Mutating a minibinder against a clostridial SCP2 domain-containing protein

The binder covers a surface of strands, loops and a small helical patch on its target, an SCP2 domain-containing protein from Clostridia. It is a 71-residue minibinder that meets this surface with its first two helices and the loop between them.

Target sequence: MYDKISEWIDNVLKNNIPDSIVAFCFNLYDDGNGTWSMELVGTKQFDLEDEDWACCEVTDFGTRQNPFAWAKSAEWDVILAEISDGLEKYLKVGNNAEILKKSSGVGVGFVDGNIKILYSK

Starting binder sequence: MSEKIIELIELGNQYVKDYIKTRKPNIFVQKMKRLLKAIRKVAEESGEEEEVEEEIEEFEEIVEEVEEEEQ

A model of the two together, with the target as the first chain:
């Protein structure tokens, strides 16, 4: 699973990274029947005290048209923990982790829930 | 209308374009609902609620249609 996520992140980060991106967010979705989706987006804001920063997506970057999808029969909190662990590994050893770390921050979370901060500068 | 609200409305238009291409209703519905809350919050803070109401209603109608199609 990690290798597939890592490849997916690398593929999107090969594209032009707009200068307007202040932070990155990994959005999670429960698609039902033990299936899940993840997006990577860039945002124009980052604020540790106001979660609204994740709503301020740039329109010319991300995976909105090619989200990562997988199947696992587990509760949302298990899914979030596993994805968070995988993304933390990517931030440490991922091929293009430095692109993400040039930003002010990297978050992950279900869009109807709270955002977990994985990295902040 | 403030620059931030204009940008958020443009993002809403982008979400509609993304949905037309991907046909992933759960992603679209959840993203749009979160975005509309953000637009209302910013508009309330700037006194622009009346100016954004028509755009918000148009997006809400699209969300309702997508939710009905999931059935």
């Amino acid at each position: 699973m990690y290798d597939k996520i890592s490849e997916w992140i690398d593929n999107v980060l090969k594209n032009n990274i707009p200068d307007s991106i202040v932070a990155f967010c990994f959005n999670l979705y429960d698609d039902g029947n033990g299936t899940w989706s993840m997006e990577l987006v860039g945002t124009k804001q980052f604020d540790l005290e106001d979660e609204d920063w994740a709503c301020c997506e740039v329109t010319d970057f991300g995976t909105r048209q090619n989200p990562f999808a997988w199947a696992k029969s587990a509760e949302w909190d298990v899914i979030l923990a596993e994805i968070s662990d995988g993304l933390e590994k990517y931030l440490k050893v991922g091929n293009n982790a430095e692109i993400l770390k040039k930003s002010s921050g990297v978050g992950v979370g279900f869009v109807d829930g709270n955002i977990k901060i994985l990295y902040s500068k | 209308m403030s620059e931030k609200i204009i940008e958020l409305i443009e993002l809403g238009n982008q979400y509609v374009k993304d949905y037309i291409k991907t046909r992933k209703p759960n992603i679209f519905v959840q993203k749009m609902k979160r975005l509309l809350k953000a637009i209302r919050k910013v508009a309330e803070e700037s006194g622009e609620e009346e100016e954004v109401e028509e755009e918000i209603e148009e997006f809400e109608e699209i969300v309702e249609e997508v939710e009905e199609e999931e059935q």

Nothing here is measured in a lab: all structures are predicted, and each effect is judged from the computed interface. Each variant is made from and compared with the parent sequence, meaning the best design so far. Mutations are always in the binder.

Problem: What happens when L11F in helix 1 is combined with R34Y in helix 2?

Solution: The variant ranks far lower. In the parent, L11 rests against target E57, while R34 forms a salt bridge with E57, hydrogen bonds to the target's A54 backbone and touches its C55 and V111. The variant cannot be placed reliably, so its contacts are unknown and neither mutation can be singled out.

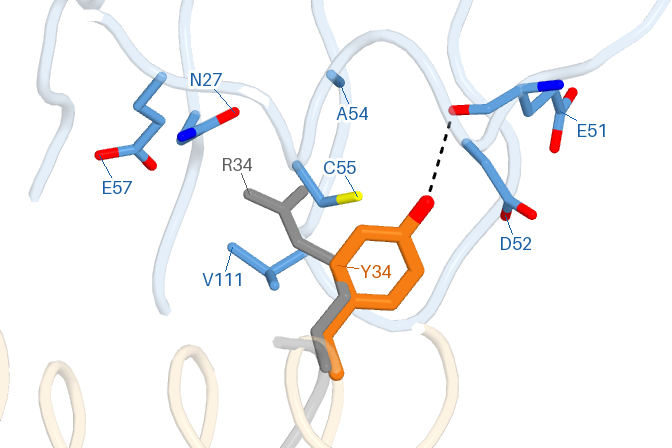
R34Y is shown near target A54, C55, E57 and V111, with the old side chain gray, the new one orange and target residues blue. These views use one predicted model apiece and draw its polar contacts as dashes; the discussion ignores those that don't recur across predictions.

Problem: How does K31S, in helix 2, fare?

Solution: It is predicted to bind more weakly. K31 lies against target Y29 and pairs with the target's acidic E39 and E57, whereas serine only grazes target R64. A short, neutral side chain probably cannot replace that charge pairing, even with a new salt bridge from binder K33 to target D112.

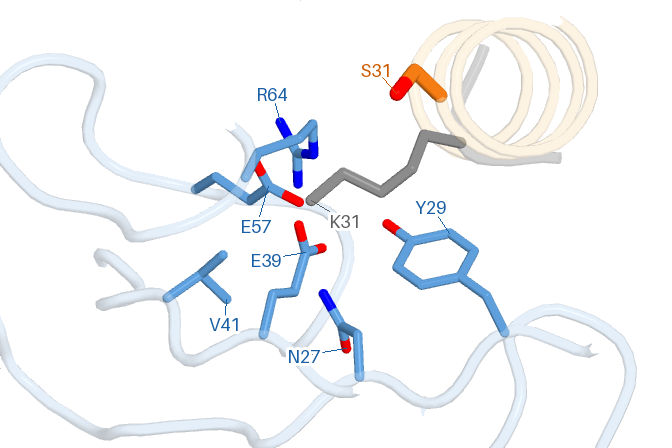
K31S is shown with target Y29, E39, E57 and R64.

Problem: What do T22N in helix 1 and I27F in helix 2 do together?

Solution: They lower the ranking. N22 keeps its contact with target Q65 and adds a hydrogen bond to the target's R64 backbone. F27 touches target E39 and R64 as well as Y29 and P67. Binder N26 loses its hydrogen bonds, but the contacts do not clearly explain the decline.

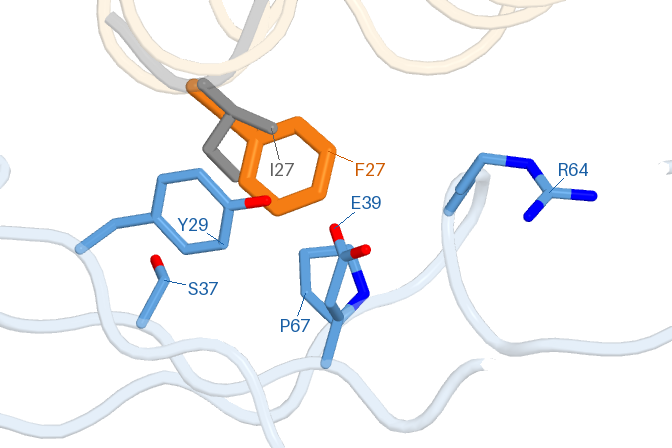
I27F is shown with target Y29, E39, R64 and P67.

Problem: How does L11W paired with Q30L, in helix 2, compare with the parent sequence?

Solution: Predicted binding is far weaker. W11 spreads from target E57 across C56 to T59, and L30 adds target D112 to the Y29 and V111 contacts. However, binder R34 loses its salt bridge to target E57, and binder N26 its hydrogen bond to target D31. The added packing may come at the expense of more useful polar contacts.

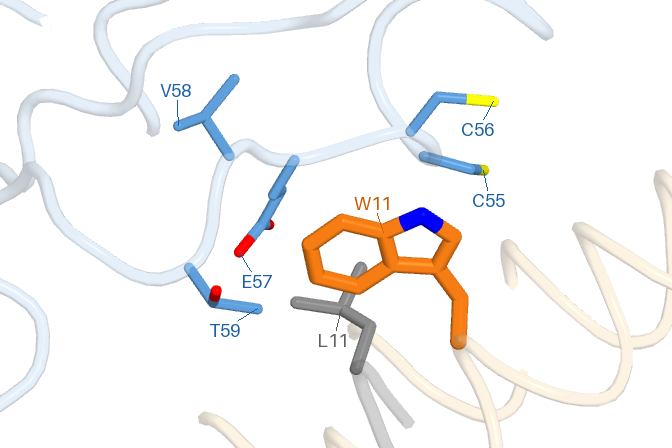
L11W is shown with target C56, E57, V58 and T59.

Problem: What follows from reversing a charge in helix 2 with E44K?

Solution: The ranking is essentially unchanged. Neither side chain keeps a lasting contact with the target, which probably explains the tolerance.

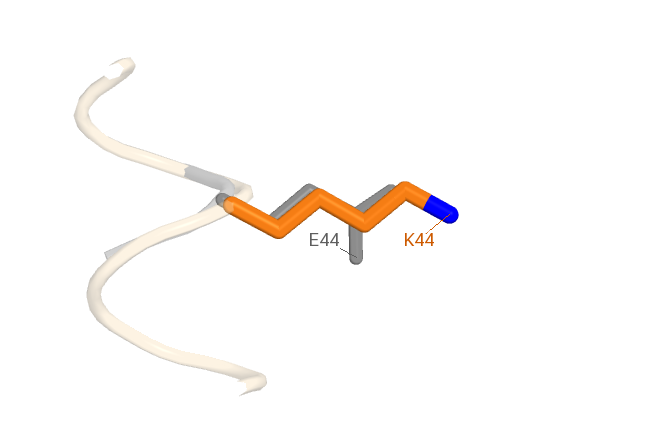
E44K is shown with no target residue near enough to draw.

Problem: How does K31F affect the design?

Solution: It ranks far lower, and no dependable bound arrangement emerges. Phenylalanine cannot form lysine's salt bridges to target E39 and E57, and a bulky nonpolar ring may suit these acids even less than serine does.

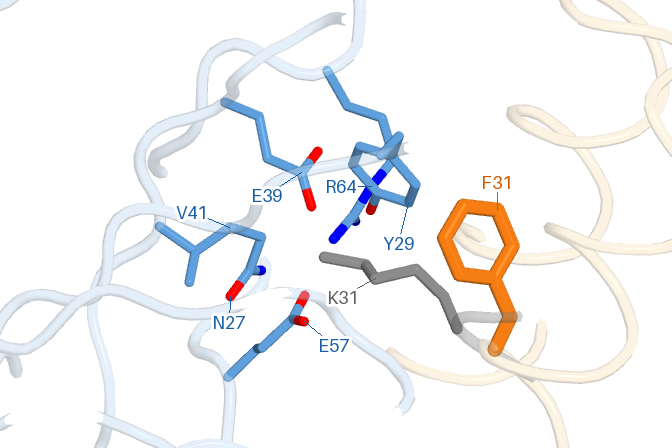
K31F is shown with target Y29, E39, E57 and R64.

Problem: What does K4I, early in helix 1, do?

Solution: Predicted binding stays about the same. Lysine only brushes target Q45 and C56, and isoleucine brushes Q45, so little seems to be at stake at this edge.

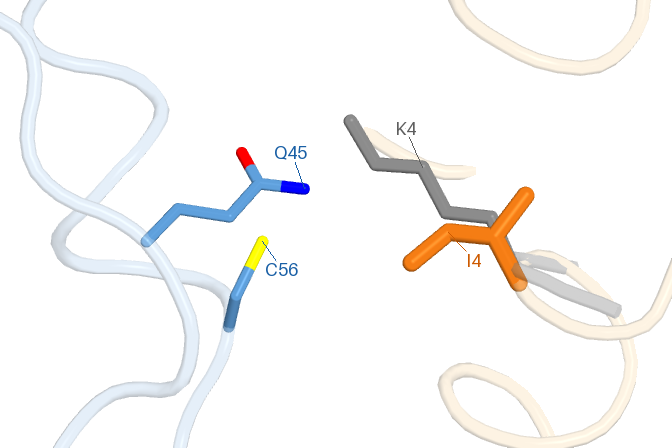
K4I is shown with target Q45 and C56.

Problem: Where does a variant with Q14N in helix 1 and K41L in helix 2 rank?

Solution: It ranks lower. Position 14 still touches target T59, but L41 gives up lysine's salt bridges to target D50 and D52 and hardly reaches D52. The lost charge is a plausible cause, though neither mutation is tested alone.

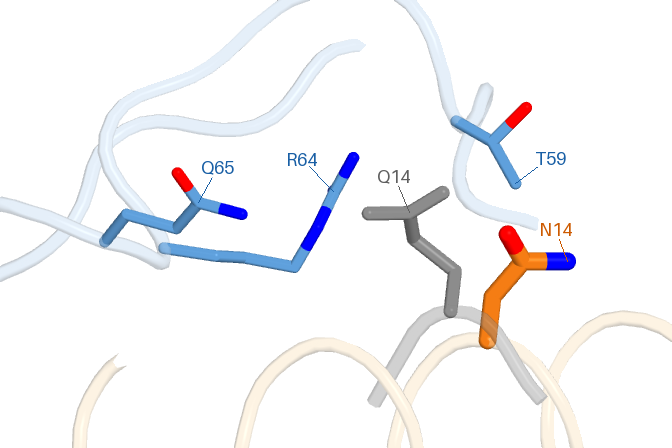
Q14N is shown with target T59, R64 and Q65.

Problem: What is the effect of R34F?

Solution: The variant is predicted to bind far more weakly, and its placement is uncertain. A phenyl ring offers neither arginine's charge for target E57 nor its hydrogen bond to the target's A54 backbone, suggesting that this polar chemistry matters.

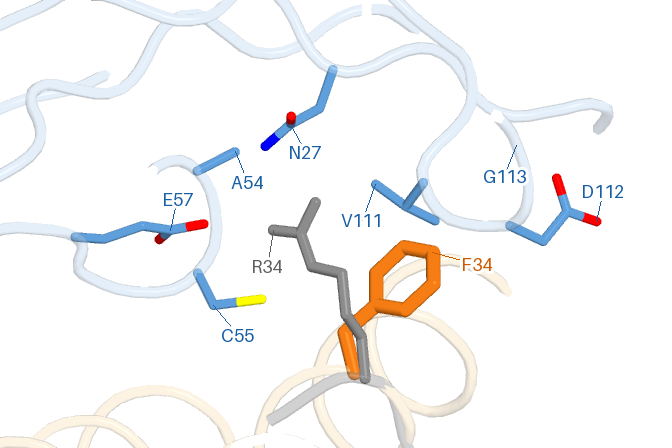
R34F, laid onto the earlier design's pose, is shown with target A54, C55, E57 and V111.

Problem: What if two lysines become glutamines, through K31Q and K41Q?

Solution: The ranking falls sharply. Q31 hydrogen bonds to target Y29, E39 and R64, while Q41 only skims target D52. The lysines' salt bridges are gone, and neutral hydrogen bonds apparently do not make up for them.

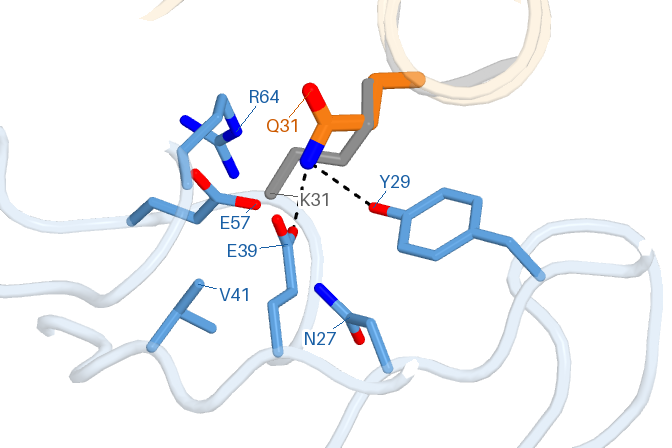
K31Q is shown with target Y29, E39, E57 and R64.

Problem: How do K31Y and R34Y fare together?

Solution: This variant ranks far lower and has no trustworthy position on the target. Both original side chains pair with target E57, so the result fits a need for positive charge there, without separating the two mutations.

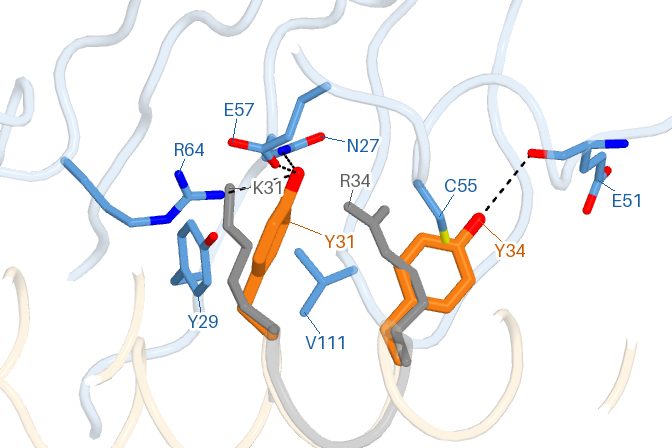
K31Y and R34Y are shown with target Y29, C55, E57 and V111.

Problem: What does N26L, near the start of helix 2, change?

Solution: The variant ranks about level with the parent sequence, which is still the starting design. Asparagine hydrogen bonds to target D31 and the D30 backbone, whereas leucine simply leans on D31. Those bonds seem dispensable, or the new packing offsets their loss.

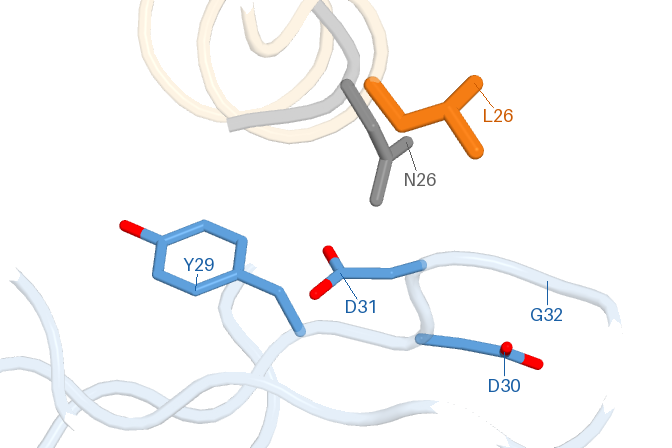
N26L is shown with target Y29, D30, D31 and G32.

Problem: How does A38F, in helix 2, compare?

Solution: It is predicted to bind far more tightly and becomes the parent sequence. Alanine touches only target C55, while phenylalanine covers target D52, C55 and C56. The ring probably fills space that a methyl group leaves open. Binder K31 stops packing against target E39 but keeps its salt bridges.

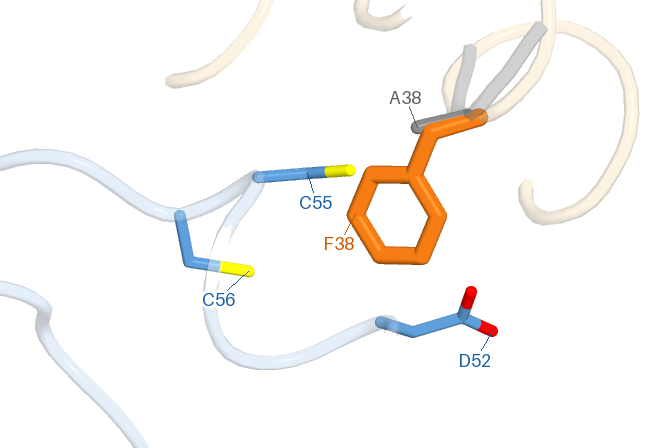
A38F is shown with target D52, C55 and C56.

Problem: With F38 carried forward, what does L35V in helix 2 do?

Solution: The ranking hardly moves. Leucine and valine each make only glancing contact with target C55, so the shorter side chain appears to give up little.

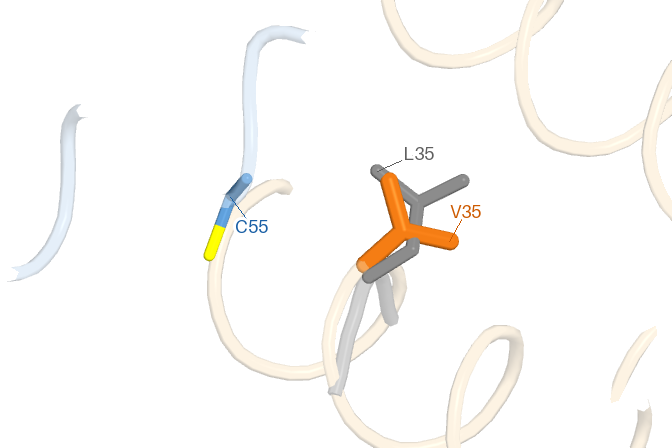
L35V is shown with target C55.

Problem: What happens when I27L and L35V are made together?

Solution: Predicted binding weakens. L27 keeps isoleucine's contact with target Y29 and adds P67, while V35 has no persistent target contact. Since L35V alone is neutral, I27L or the combination is the likely cause, but the contacts do not show why.

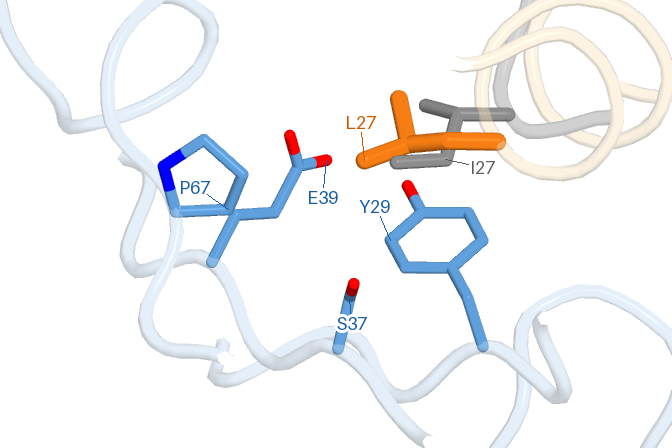
I27L is shown with target Y29, S37, E39 and P67.

Problem: Where does R34W rank?

Solution: It ranks far below the parent sequence. Tryptophan lies against target A54, C55, V111 and D112, but lacks arginine's salt bridge to target E57 and its backbone hydrogen bond. As with the other rings tried here, bulk seems a poor substitute for those interactions.

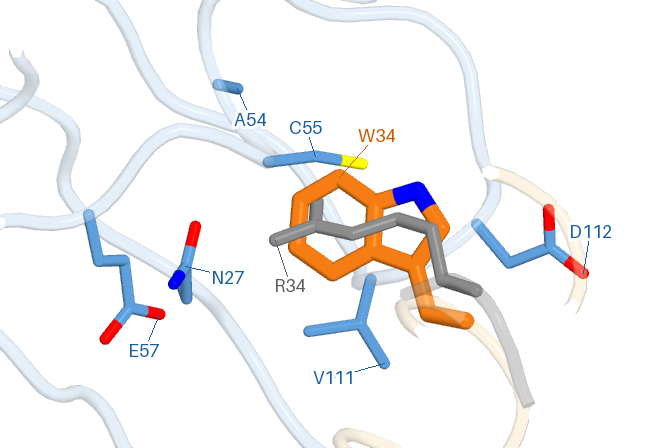
R34W is shown with target A54, C55, E57, V111 and D112.

Problem: What results from K24R in the loop together with Q30K?

Solution: The variant ranks higher and becomes the parent sequence. R24 touches target P67 as lysine did, and K30 reaches target V111 as well as the Y29 that glutamine touched. That packing, or added positive charge near target D30 and D112, may help. Neither residue forms a salt bridge, however, and neither can take the credit alone.

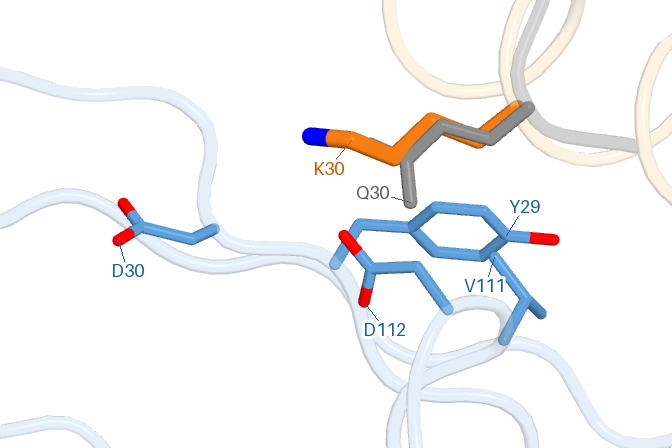
Q30K is shown with target Y29, D30, V111 and D112.

The best design carries K24R, Q30K and A38F. It ranks far higher than the start, and its interface is predicted with confidence.

Final binder sequence: MSEKIIELIELGNQYVKDYIKTRRPNIFVKKMKRLLKFIRKVAEESGEEEEVEEEIEEFEEIVEEVEEEEQ

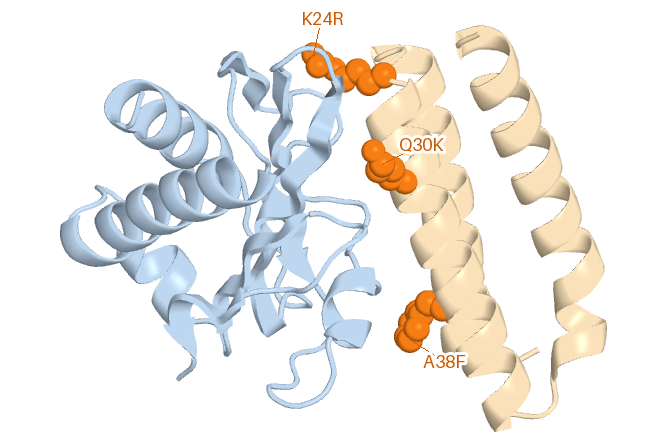
The final complex is shown with the target pale blue, the binder pale orange and the side chains that differ from the start as orange spheres.

Against this target, the predictions favor a helix 2 that presents long, positive side chains to acidic residues: binder K31 to target E39 and E57, and binder R34 to target E57 and the A54 backbone. Binder K41, facing target D52, probably helps too, though it is changed only alongside other mutations. The clearest gain comes from phenylalanine at binder position 38, over target D52, C55 and C56. R24 and K30 are favored as a pair, and isoleucine remains the best-supported choice at binder position 27, against target Y29.

Helix 1 supplies further modelled contacts, including binder L11 and Y15 with target E57, and binder D18 with target R64 and Q65, although their individual worth is untested. Binder positions 4, 26, 35 and 44 tolerate the single mutations tried. The predictions argue against removing the charge at binder position 31 or 34, especially for an aromatic ring, and against adding bulk where it costs a salt bridge to target E57.